User: The target is the toxin RelE.

Target sequence: MRIIAVKNLKEFWERHPQAKNSLKSWHDETKKANWNNTQDIKKRYIRADFLKNNRVIFDISGNRCRLVVEINYNFKIVFIKFIGTHKEYEEIDPEMINEY

Starting nanobody, numbered sequentially like the target: QVQLVESGGGSVQAGGSLRLSCAASGRTSGIDSSAWFRQAPGKERENVAVIILDDGDTYYAESVKGRFTISRDNAKNTVYLQMNSLKPEDTAVYYCAAAAYVRSGGYFYPAKTYWGQGTQVTVSS

Modelled complex:
């Protein structure tokens, strides 16, 4: 998959070093992956949540971090939409999350 | 807040060409990608082309590869779709889209997709 806005992951793990290894692992696995549908993701990421408009929520680092992406399966692109702690995720505008 | 305005739509005979423009205004500095979509009557909206603004990489639907070219003029905040060798099957309303993220309080909010109002393209045989 092509991953967009990877700099946002790097900025986050610089502030949250304990999430670095888990996020780098997710990045490296996803870069090599060839996801065609949500079932391909669910096989590896059993706790992932699937939203409308091809959005996926990953629980990272034992559910301490939330990673929200949008996936274009036809073009094999993963857009990073949000990365934050569980608390930061709870504080974002739900309307911003649900618009996609 | 990003406003997108499409132009350059119209009617053309099969085999002809059109160039669509999408001018962005407002907070354009947060845009990380732009795209063109189309929707024919009774069909689902289709992503036709994507451009990634960091490196200029482009992606195309199989139905338009080799005929359509997405490009950007960074100085004008304008994205183009050059449509060549047009077919009746290309008849649709064409929408430009831009994805932008919002930063607030040290967070990256979910990137919002902004849409233009659409421009009609009609290809007659």

Reply: Every structure and outcome here is computed, and none comes from a binding measurement.

User: Does Y59W, in the binder's CDR2, bring stronger predicted binding than the starting design?

Reply: No, predicted binding weakens. Y59 hydrogen-bonds to target R2 and lies against target R2, F75 and I77. Tryptophan is bulkier and lacks the hydroxyl, so it may fit poorly, though the variant has no reliable pose to confirm this. The starting design remains the incumbent.

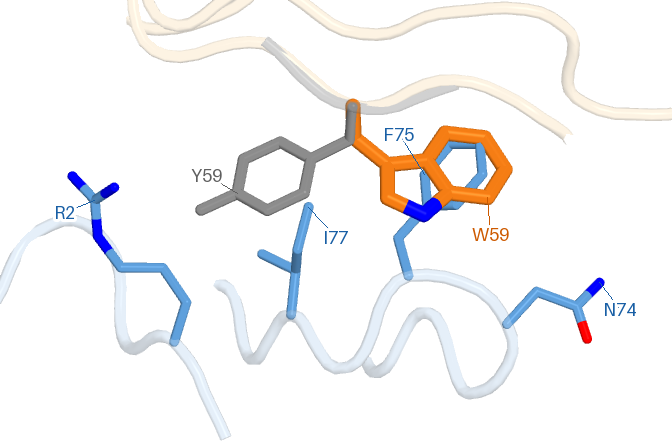
Y59W overlaid on the earlier pose, with the old side chain gray, the new one orange, and target R2, N74, F75 and I77 blue. Each close-up shows one of several predicted models, with close polar atoms joined by dashes; the discussion ignores those that don't recur across predictions.

User: How would you categorise I52L with Y59L, both in CDR2: enhancing, reducing or neutral for predicted affinity?

Reply: Strongly affinity-reducing, in the prediction. Binder I52 normally rests on target I4, and leucine at 59 cannot supply tyrosine's ring or hydrogen bond. The variant cannot be placed reliably, and this round does not separate the edits.

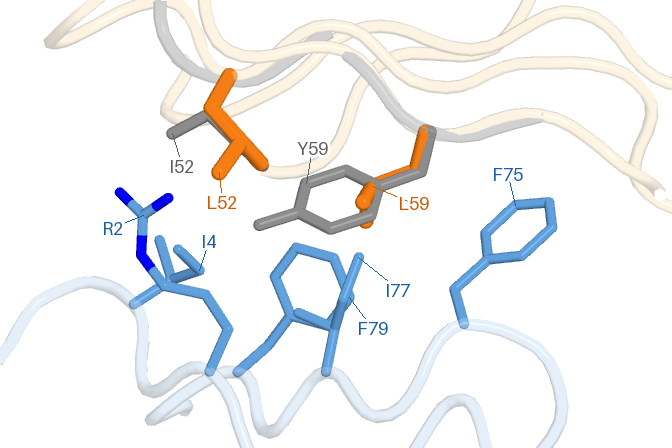
I52L and Y59L overlaid on the earlier pose, near target R2, I4, F75, I77 and F79.

User: Would a D55L variant be expected to lose grip?

Reply: Yes, its predicted grip loosens. D55, in CDR2, forms a salt bridge with target R2. Leucine's contacts are uncertain, but it has no charge to pair with arginine, which probably explains the loss.

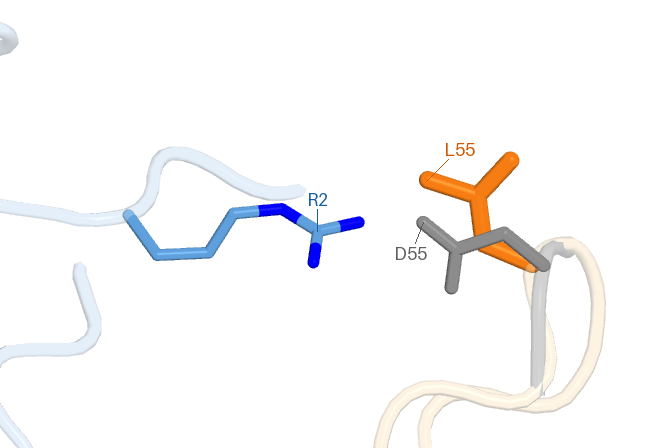
D55L overlaid on the earlier pose, beside target R2.

User: Suppose someone swaps in S33L in CDR1 along with D55Y. Is that a predicted upgrade?

Reply: No, a large predicted downgrade. Binder S33 only grazes target F79, while D55Y removes a charge paired with target R2. No dependable pose emerges, so crowding at 33, the missing charge or both could be responsible.

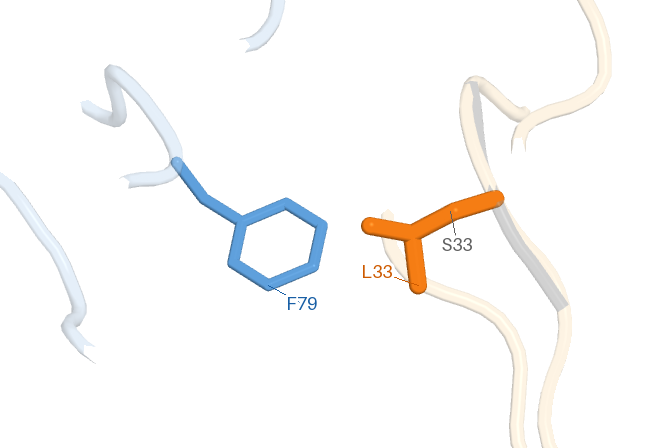
S33L overlaid on the earlier pose, beside target F79.

User: Is I52L alone likely to harm binding?

Reply: Yes, it is predicted to be harmful, though less so than when paired with Y59L. Leucine is similarly hydrophobic but branches farther from the backbone. Its contacts are unresolved, but the result suggests that shape matters against target I4.

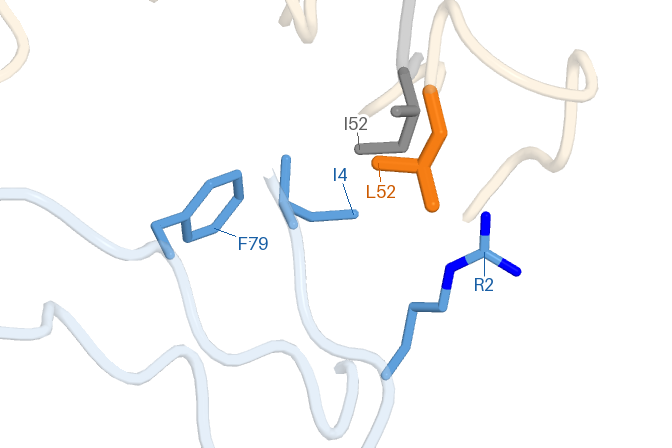
I52L with target R2, I4 and F79.

User: Does Y59K give stronger modelled binding than the incumbent?

Reply: No, modelled binding weakens. Lysine removes the ring that meets target F75 and I77 and could bring a positive charge near target R2. Without a trustworthy pose, that repulsion is only an inference.

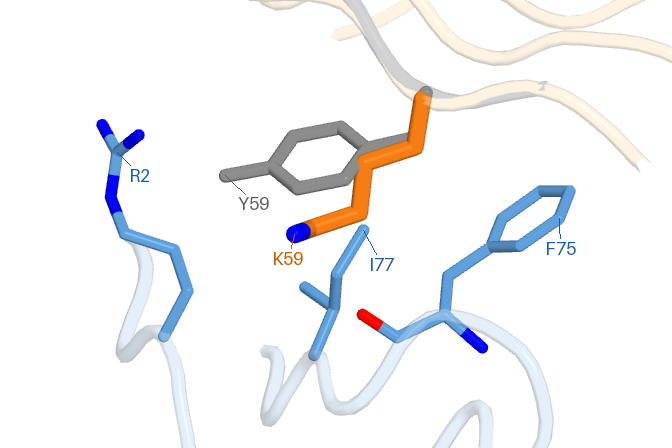
Y59K overlaid on the earlier pose, near target R2, F75 and I77.

User: Which predicted category fits Y59S: affinity-enhancing, reducing or neutral?

Reply: Affinity-reducing, by a large predicted margin. Serine keeps a hydroxyl but is probably too short to reach target R2 as tyrosine does, or to cover target F75 and I77. The binder's placement becomes uncertain.

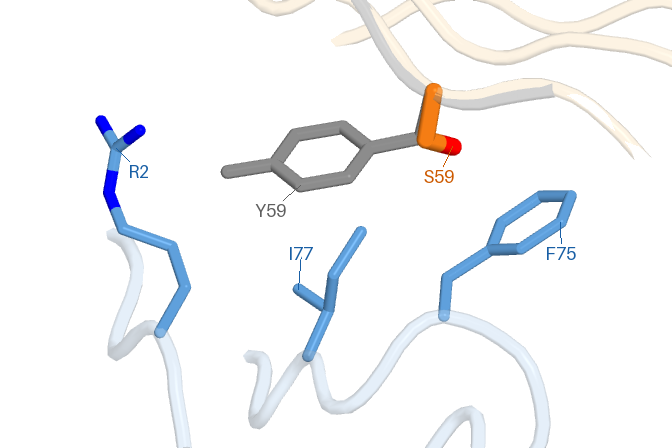
Y59S overlaid on the earlier pose, near target R2, F75 and I77.

User: With F108W in CDR3, would the modelled binder lose grip?

Reply: No, its predicted grip stays about the same. F108 sits against target N8 and E11, whereas W108 meets target F82 and E88. Trading one patch for another seems to bring no net benefit, and the edit is not kept.

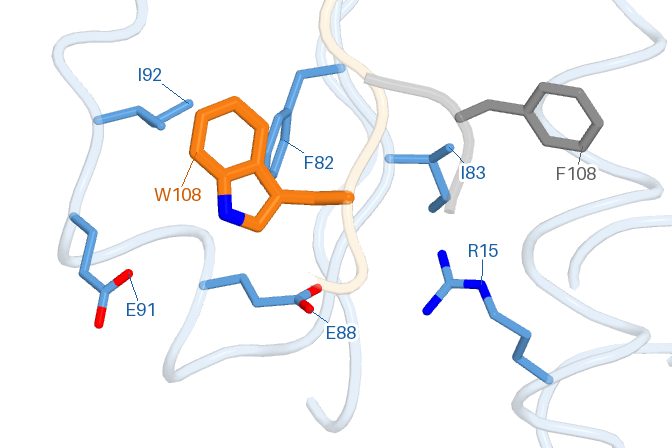
F108W with the old binder overlaid on the new pose, near target F82, E88, E91 and I92.

User: Suppose Y59V goes in. Is that an upgrade for predicted binding?

Reply: No, a large predicted downgrade, with no settled pose. Valine is short and cannot make tyrosine's side-chain hydrogen bond to target R2. Hydrophobicity alone appears insufficient beside target F75 and I77.

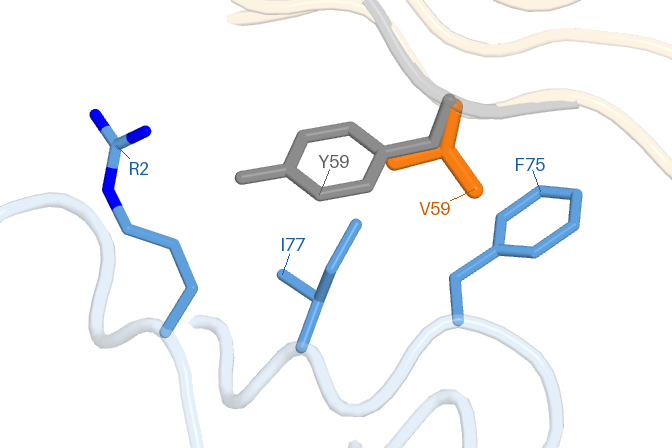
Y59V overlaid on the earlier pose, near target R2, F75 and I77.

User: Is Y59R likely to be harmful?

Reply: Yes, the prediction is weaker binding. Arginine's contacts cannot be assigned, but its charge may suit target R2 poorly. Like lysine and tryptophan, it costs less than serine or valine, so longer side chains may preserve some of tyrosine's packing.

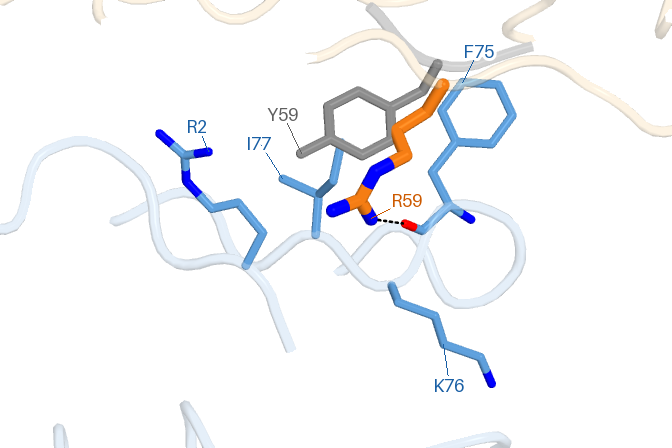
Y59R with target R2, F75, K76 and I77.

User: Does A111W, in CDR3, strengthen predicted binding?

Reply: No, predicted binding roughly matches the incumbent's. A111 nestles against target K81, and their backbones share a hydrogen bond. W111 instead contacts target A5, perhaps offsetting what is lost. The edit is not carried forward.

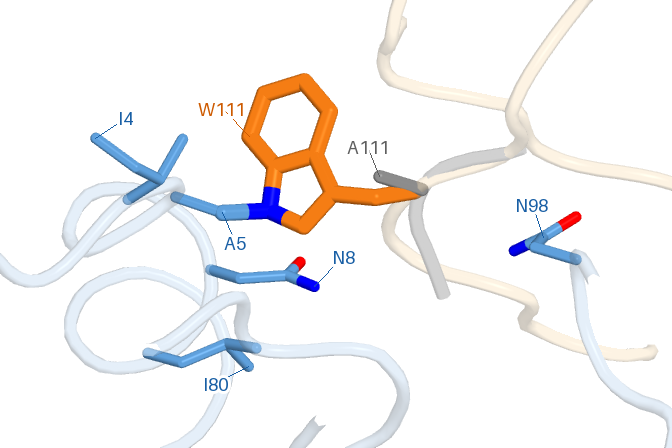
A111W with the old binder overlaid on the new pose, near target I4, A5, N8, I80 and N98.

User: Categorise D57Y in CDR2 together with A111N: is predicted affinity enhanced, reduced or unchanged?

Reply: Predicted affinity is greatly reduced. D57Y removes another salt-bridge partner of target R2, while A111N enlarges the residue beside target K81. The lost charge is a plausible cause, but the pose is unreliable and neither edit is isolated.

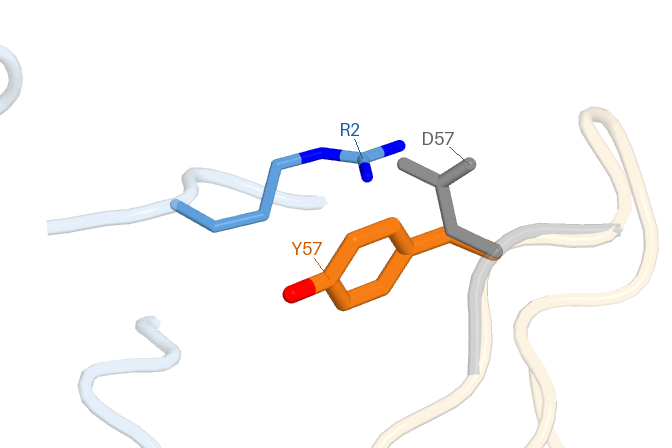
D57Y overlaid on the earlier pose, beside target R2.

User: Would Y107G, in CDR3, be expected to loosen the grip?

Reply: No, the modelled grip is about the same. Y107 only brushes target E88, and glycine makes no consistent contact, so there seems little to lose in this pose. The starting design is still the incumbent.

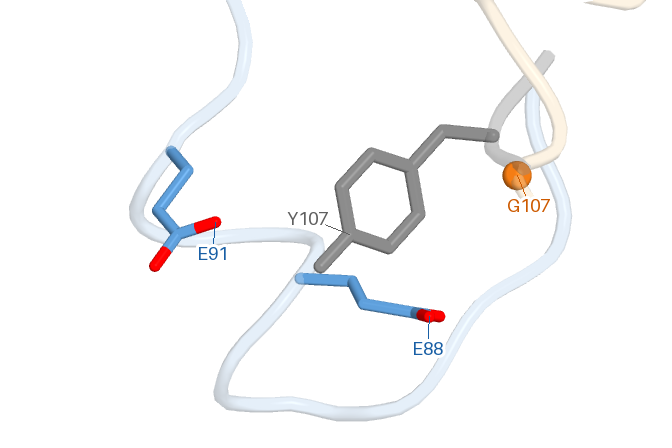
Y107G with target E88 and E91.

User: Suppose S33M is swapped in alone. Is that a predicted upgrade?

Reply: No, a predicted downgrade. Serine makes only glancing contact with target F79, and the longer methionine may not have room. With the variant's pose in doubt, the contacts do not establish a cause.

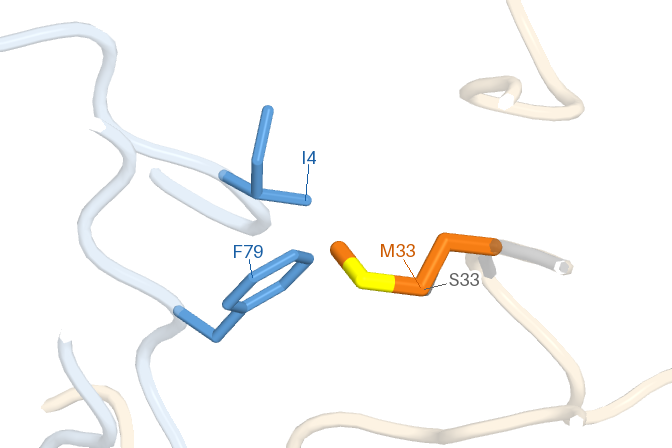
S33M overlaid on the earlier pose, near target I4 and F79.

User: Is T113W, in CDR3, likely to harm binding?

Reply: No, it is predicted to be beneficial, and this variant becomes the incumbent. T113 leans on target Y100, whereas W113 hydrogen-bonds to target E70 and packs against target F79. The indole offers both an NH donor and a broad aromatic face, which plausibly suits this mixed patch.

Elsewhere, binder V50 gains contact with target I77, the A111 backbone hydrogen-bonds to target K81 in a new way, and binder F108 loses contact with target E11.

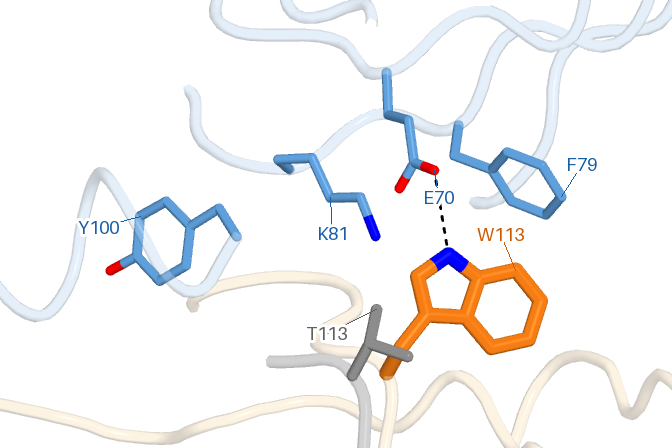
T113W with target E70, F79, K81 and Y100.

User: Does adding A111S and K112R in CDR3 bring stronger predicted binding than the T113W incumbent?

Reply: Yes, stronger binding is predicted, and both edits are kept. S111 stays against target K81, with the hydrogen bond now running between their backbones. K112 has packing and a salt bridge with target E99, while R112 only skims target K81 and M96. These contacts do not readily explain the gain, and neither edit can be credited alone.

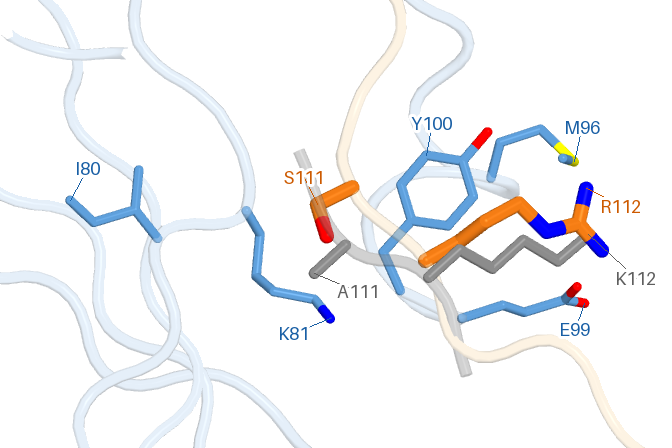
A111S and K112R with target I80, K81, M96, E99 and Y100.

User: How would you categorise adding D32Q, in CDR1: enhancing, reducing or neutral for predicted affinity?

Reply: Strongly affinity-enhancing in the prediction, so it joins the incumbent. D32 presses against target I4, while Q32 only lightly touches target I4, A5 and N8.

The larger changes are in CDR3. Binder Y107 gains packing with target E91 and I92, and binder Y109 with target I97. Meanwhile, binder R103 loses its salt bridge to target E11, and S111 loses its packing and backbone-to-backbone bond with target K81. Replacing the charged aspartate may let the loops settle differently, making the benefit indirect.

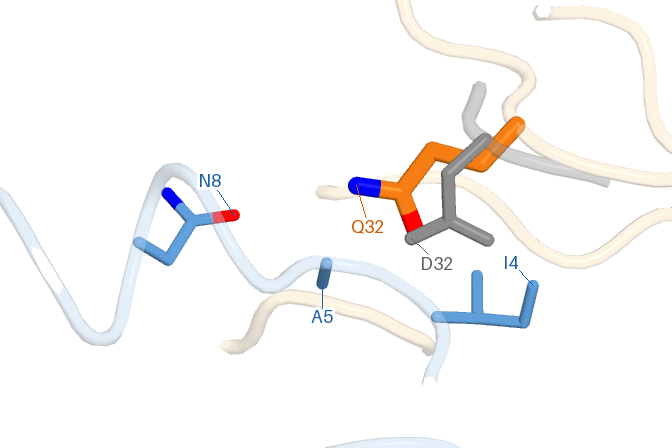
D32Q with target I4, A5 and N8.

User: Which design is best overall?

Reply: The one carrying D32Q, A111S, K112R and T113W. It is predicted to bind far better than the start, with a confidently modelled interface.

Final sequence: QVQLVESGGGSVQAGGSLRLSCAASGRTSGIQSSAWFRQAPGKERENVAVIILDDGDTYYAESVKGRFTISRDNAKNTVYLQMNSLKPEDTAVYYCAAAAYVRSGGYFYPSRWYWGQGTQVTVSS

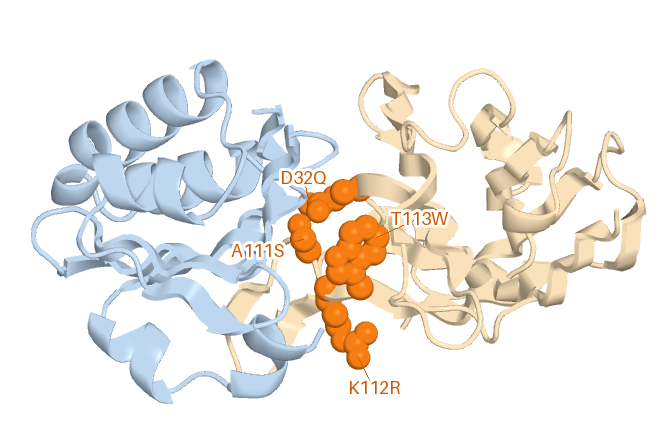
The final complex, with the target pale blue, the binder pale orange, and the side chains changed by D32Q, A111S, K112R and T113W as orange spheres.

User: What does this target want from a binder?

Reply: The predictions favor keeping CDR2 intact: acidic D55 and D57 around target R2, isoleucine at 52 against target I4, and tyrosine at 59 spanning target R2, F75 and I77. Binder V50 and framework residues N47 and A61 also cover target F75.

In CDR3, they favor tryptophan at 113, serving both target E70 and F79, and the S111 and R112 pair. Binder Y107 and Y109 lay aromatic rings across the patch around target I92, while binder P110 meets target N8, I80 and K81. In CDR1, they favor neutral glutamine over aspartate at 32 and a small serine at 33.

They argue against replacing binder Y59, changing the branching at 52, enlarging residue 33 or removing the negative charges that face target R2.